# Minibinder substitutions at the surface of a NUDIX hydrolase

The target is an actinomycete NUDIX hydrolase: MVNVVRRNARAILIDGDDLVLIKRTKPGREPYWVTVGGGVDPEDPSVEDALRREVFEELGGNAVDPVQVYVLTEPKDDGIVVQHFFLCRLHGMDLSRRTGAEFGRPERGGYEVVRVPFTREGIRGIDLMPPELADYLAANAEGLLSLFNTRVTRS

The starting minibinder is: SINIYQALEQLNASFQFLEIIRLNLKEAEEYLREKESQLEDYRRQYEELKKEAEAAGDAAALRELKYAKEQLDGIEDFLDLFADYIKELRRERQ

This is the structural model for those sequences.
């Protein structure tokens, strides 16, 4: 039986035409970029609720209209990690309200919220992790944004 | 038990939406119908596995089936979004 050792909720987080990411800089390593997100806790009612909690914890913002578009499984230890990726818009951001544990720990390296154009070129111009996500987004960024713009209506 | 993870992995690979914007209208409509049929098959498989897990009292399997259902519901939401995109393509070509 396959053991799920960790389950993550990750945001393909769109602000305008940009993808919002976390740039990591660690001593002795080239910079790399990751999506906003983290582990699903037992107290989360759903993966989608974990997604909203993680976006708030890391950015002080809200993930709006999430739709799950990609799921990645990766081997780890004696089991797998399952990563759920949601296409969503960012509404608001207040970095003064961030509660992530990485703040105040300079020995863990840099942790910077950045915006990258949500295009093939923007994605290919950075080291977005994991590589499977980078390949998916590079191939689909423009299509996903077009789908999203079709859904977006004024209330 | 392992069948549900294999089914979800196949579903995920089937919904890898590489270069979907380059499909012409006919191809996009066929893609949507194919994916809707696959989703229906996976929902049927989900229901069968749920009954099996319930009969066995397999709490770990039931927990994973909860996440599987959420994923299937999310894929349905994505296909609804894709259907709206196809409707917009039809309007632009008229």

The site spans the target's strand residues around Val69 and Val71, a helical face from Asn140 to Leu147, and a patch around Val4, Arg7 and Val47. The binder reaches it with its first, second and fourth helices. However plausible they look, all structures and binding effects here are computed, not measured.

## The central strand and its flanks

N12S/Q38E/Q71I is predicted to strengthen binding greatly. Binder Ser12 keeps the hydrogen bond to the target's Val71 backbone and now rests against Tyr70. Binder Ile71 reaches target Gln68 and His84 as well as Val71, plausibly because a branched hydrocarbon suits this surface better than an amide. Binder Glu38 makes no lasting contact. The pose also shifts, so no single substitution can take the credit. This design becomes the current lead.

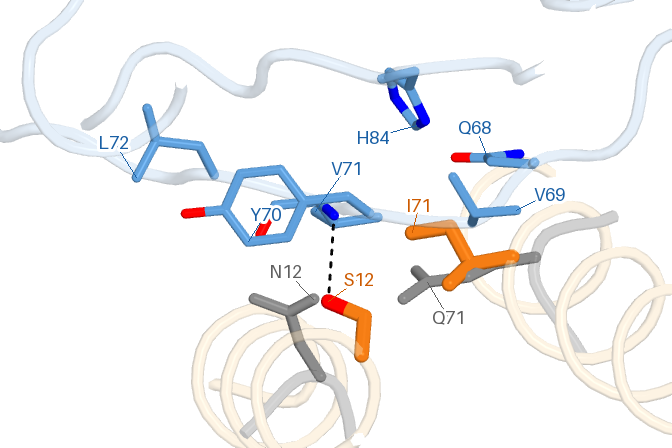
N12S and Q71I near target Gln68, Tyr70, Val71 and His84, with old side chains gray, new ones orange and target residues blue. In every panel, a dashed line is a polar contact in that particular model; the text counts only contacts that most of the models share.

L18G/E64N seems to leave predicted affinity intact. Binder position 18 only grazes the target either way. Binder Asn64 trades the glutamate's salt bridge with target Arg7 and its packing on Val4 for a hydrogen bond to the Val2 backbone. The current lead stays.

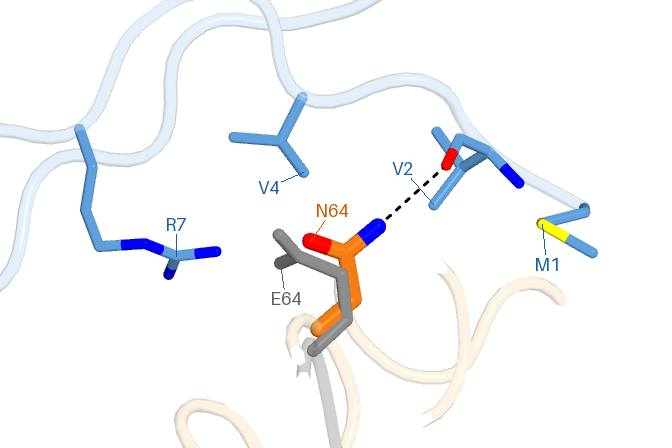
E64N beside target Met1, Val2, Val4 and Arg7.

Note: N3S/E9F/Y85E/K87D is expected to weaken the complex severely. Binder Phe9 still packs on the strand but cannot make the glutamate's hydrogen bonds to target Thr73. Binder Glu85 puts a charge against target Leu147, where an aromatic ring sat. Either could be costly, while binder positions 3 and 87 have little or no contact to lose.

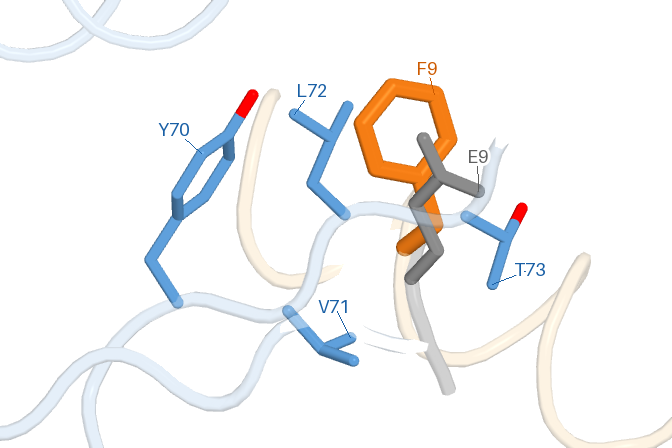
E9F against target Tyr70, Val71, Leu72 and Thr73.

I75F/F78Y strengthens binding in the prediction. Binder Ile75 hardly reaches target Gln68, whereas the larger Phe75 lies across Gln68, Val69 and Val71. Binder Tyr78 keeps a ring against target Val69, Leu144 and Leu147. Fuller coverage of the strand is a reasonable explanation, though the substitutions are not tested separately. Both join the current lead.

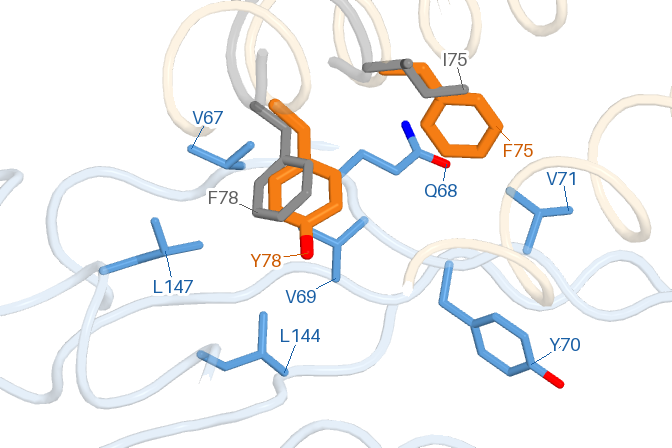
I75F and F78Y near target Gln68, Val69, Val71, Leu144 and Leu147.

## The edges of the site

I2L/A68L appears to leave computed affinity where it is. Neither binder position holds a steady contact before or after, and neither substitution is kept.

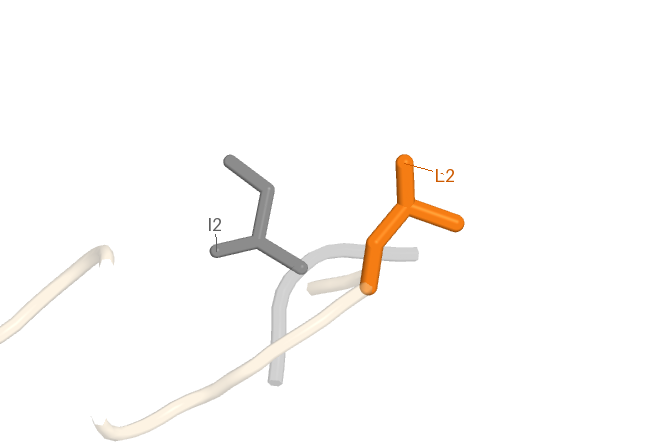
I2L, with no target residue near enough to draw.

Note: F17M/A60R/Y67Q is expected to weaken the complex sharply. Binder Met17 gains packing on target Asn140, Gly143 and Leu147 and a backbone hydrogen bond to Asn140, while binder Arg60 bonds to target Asn3. However, binder Gln67 keeps only the contact with target Arg7, where the tyrosine also covered Val47. Losing that ring may outweigh the gains.

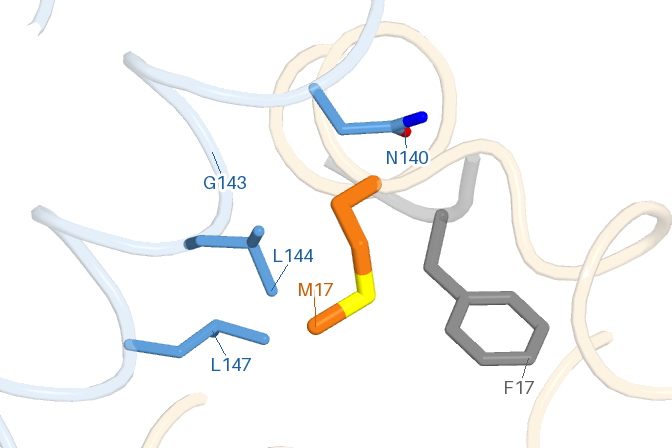
F17M beside target Asn140, Gly143, Leu144 and Leu147.

S1M/F17M/L18G leaves predicted binding about the same. Binder Met17 makes those same contacts, Gly18 forms backbone hydrogen bonds with target Ala139 and Asn140, and the binder's Met1 stays clear. The current lead is unchanged. Since Met17 is tolerated here, A60R or Y67Q looks the likelier cause of the previous drop.

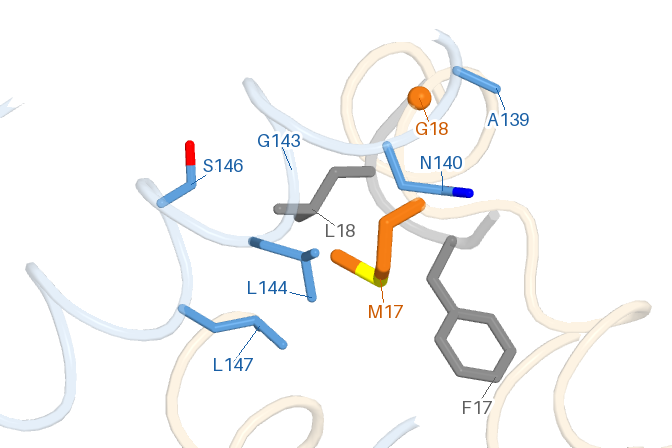
F17M and L18G near target Ala139, Asn140, Gly143 and Leu147.

S1M/E64N seems to diminish modelled affinity. Binder position 1 again has no stable contact. Binder Asn64 touches target Met1 and Val4 and bonds to the Val2 backbone, but gives up the Arg7 salt bridge. Nearby, binder Tyr67 loses target Val47. E64N was tolerated alongside L18G on an earlier lead, so any cost of removing this charge appears to depend on context.

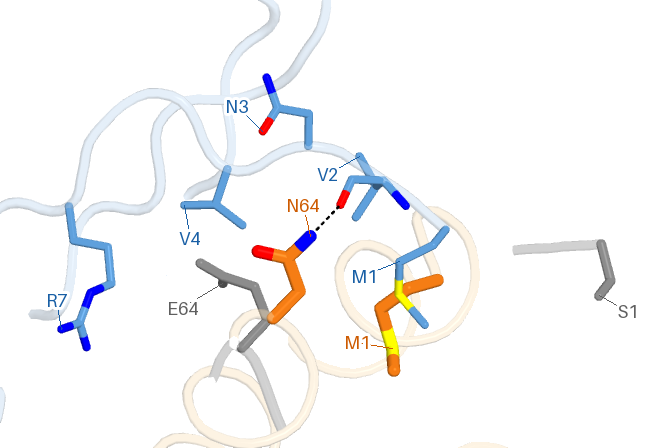
E64N and S1M, with target Met1 through Val4 and Arg7.

## The hydrophobic middle and the Val47 patch

Note: E9K/Q16F/L18M/Y78R is expected to weaken the complex. Binder Lys9 finds a salt bridge with target Glu132 but abandons the strand, including the Thr73 hydrogen bonds. Binder Arg78 packs on target Val69 and bonds to its backbone, yet loses Leu144 and Leu147, a greasy surface likely better served by a ring. Binder Phe16 scarcely touches the target, and Met18's new contacts at target Ala139, Asn140 and Glu142 do not rescue the design.

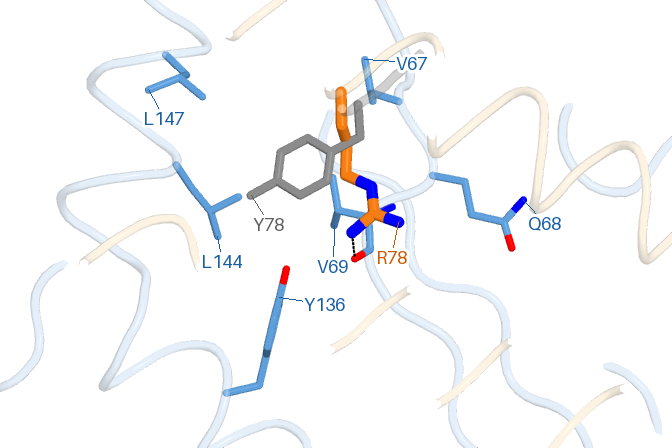
Y78R among target Val67, Val69, Tyr136, Leu144 and Leu147.

F15Y/E70R is predicted to weaken binding drastically. Binder position 15 remains marginal with either ring. Binder Glu70 packs on target Ser46 and Val47 and hydrogen-bonds to the backbone of Val47 and Glu48; Arg70 replaces all this with a salt bridge to Glu48. A carboxylate can accept bonds from backbone NH groups, which arginine's side chain cannot, and that probably matters more than pairing charges.

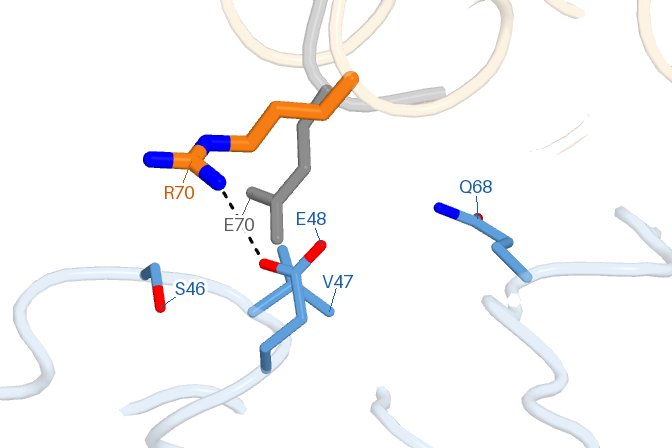
E70R near target Ser46, Val47 and Glu48.

E19A/I71L seems to preserve predicted affinity. Binder position 19 stays out of contact, and Leu71 meets the same target Gln68, Val71 and His84 as isoleucine. Either aliphatic shape apparently fits, and the current lead keeps Ile71.

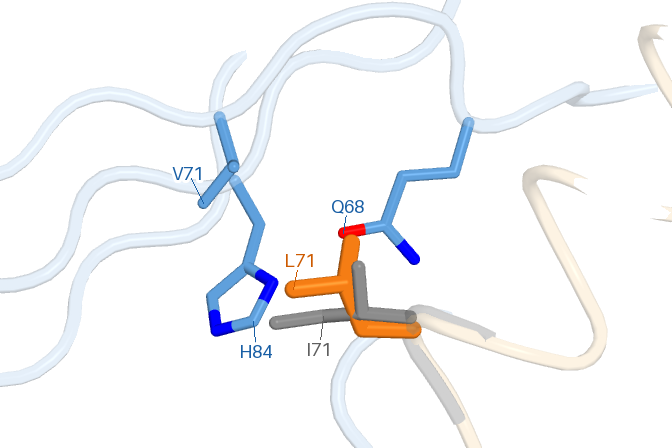
I71L against target Gln68, Val71 and His84.

Note: S12Y/R22H/E70R is expected to leave the complex much weaker. Binder Tyr12 spreads over target Gln68 through Val71 but loses serine's hydrogen bond to the Val71 backbone. Binder Ile71 and Phe75 shed strand contacts too, which suggests crowding. Binder His22 loses a faint contact with target Glu142, and Arg70 again lacks the glutamate's backbone bonds. With E70R present, the tyrosine's own cost is uncertain.

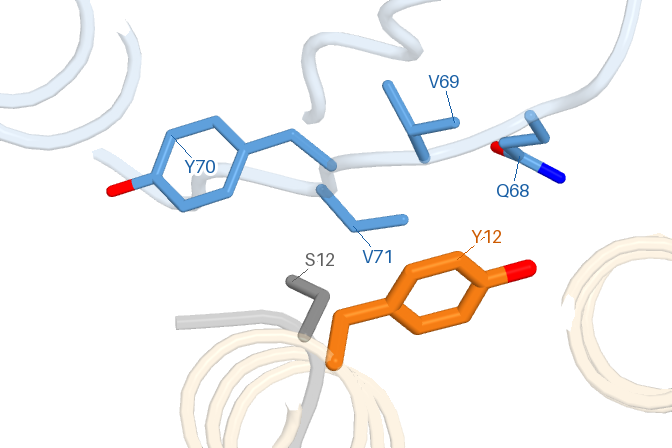
S12Y over target Gln68, Val69, Tyr70 and Val71.

## The target's N-terminal patch and helical face

Y5F/F17M/L18G/L89K strengthens predicted binding. Binder Phe5 keeps target Val4 and Val82 but drops tyrosine's contacts with Val2 and Ile80 and its hydrogen bond to Arg7. Binder Met17 packs on the target helix, it and Gly18 make backbone hydrogen bonds to Asn140, and binder Lys89 has no steady contact. F17M/L18G was neutral alongside S1M, which points toward Y5F, L89K or the combination, but the contacts do not settle why. All four enter the current lead.

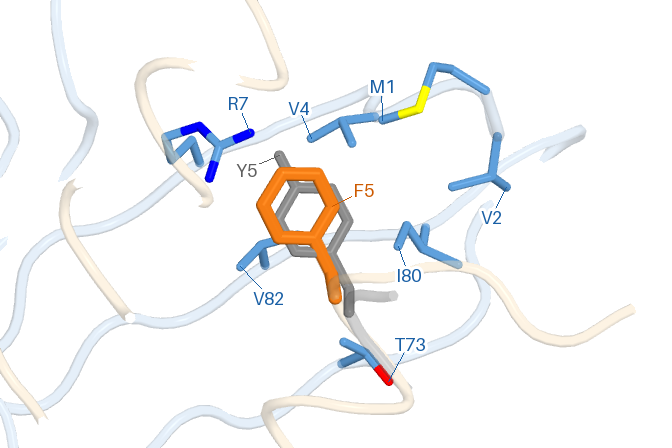
Y5F near target Val2, Val4, Arg7, Ile80 and Val82.

E70Y/Y85L seems to diminish computed affinity steeply. Binder Tyr70 packs on target Val47 and Phe86 but forfeits the backbone hydrogen bonds, as arginine did. Binder Leu85 keeps target Leu147 and loses Ser146, while binder Glu88 loses target Thr150. Both substitutions may contribute.

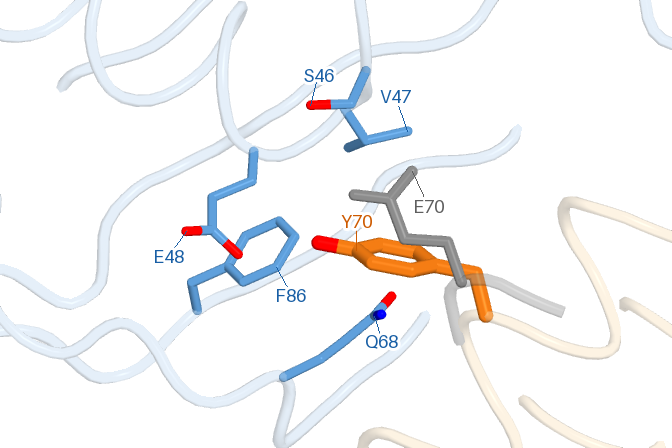
E70Y beside target Ser46, Val47, Glu48 and Phe86.

Note: N3A/I21L/Y67K/F82L is expected to weaken the complex. Binder Ala3 loses target Val2, and Leu21 shifts from target Glu142 toward Ser146, while Leu82 remains marginal. The binder's Gly18 bond to target Asn140 and Arg22 salt bridge with Glu142 also disappear. Binder Lys67 still touches target Arg7 and Val47, but brings a positive charge next to the arginine, which may be unfavorable.

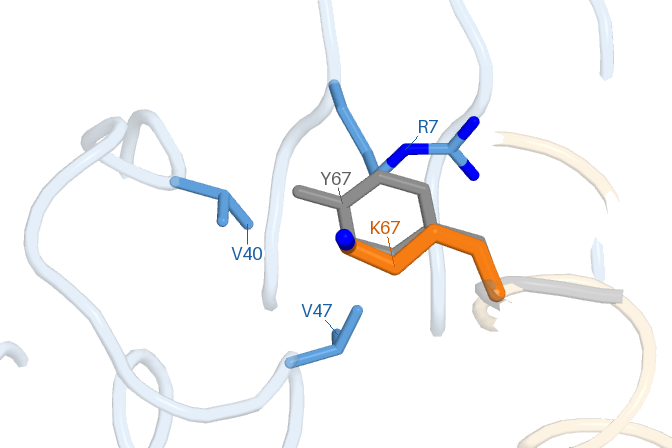
Y67K near target Arg7, Val40 and Val47.

A13Y/F15M/L65Q/E88R leaves modelled binding essentially unchanged. Binder Tyr13 adds packing and a hydrogen bond with target Tyr70, and Arg88 adds a hydrogen bond with target Thr150. Binder positions 15 and 65 lose faint contacts, and Glu9 loses its bond to the target's Thr73 backbone. Gains and losses may cancel, and the current lead stands.

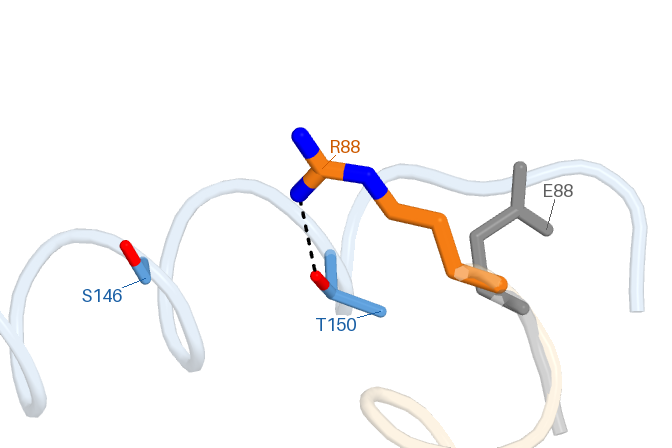
E88R beside target Ser146 and Thr150.

## The whole interface

The best design carries Y5F/N12S/F17M/L18G/Q38E/Q71I/I75F/F78Y/L89K. It is predicted to bind far better than the starting design, with a confidently modelled interface.

Its sequence is: SINIFQALEQLSASFQMGEIIRLNLKEAEEYLREKESELEDYRRQYEELKKEAEAAGDAAALRELKYAKEILDGFEDYLDLFADYIKEKRRERQ

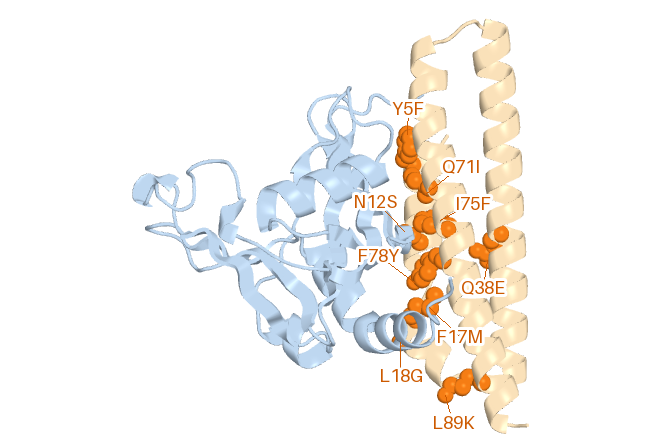
The final complex, with the target pale blue, the binder pale orange and side chains that differ from the start shown as orange spheres.

The predictions favor a hydrophobic center held between polar anchors, though substitutions came in groups and individual roles are inferred. The center takes isoleucine or leucine at binder position 71 and rings at 75 and 78, covering target Val69, Val71 and Leu144. In the final model, binder Tyr78 also hydrogen-bonds to target Tyr136.

For anchors, the models favor binder Glu70 against the target's Val47 and Glu48 backbone, Glu9 at target Thr73, and a small polar residue at 12 bonding to the target's Val71 backbone. Every design replacing Glu70 is predicted to be far worse. Binder Glu64 is worth keeping opposite target Arg7, on weaker evidence.

Around the rim, they favor rings at binder positions 5, 67 and 85, facing target Val4, Val47 and Leu147 respectively, and they accommodate Met17 and Gly18 along the target helix. They argue against charges at binder positions 67, 78 and 85, probably against bulk at 12, and against giving up hydrogen bonds to the target's backbone for a new salt bridge or extra packing.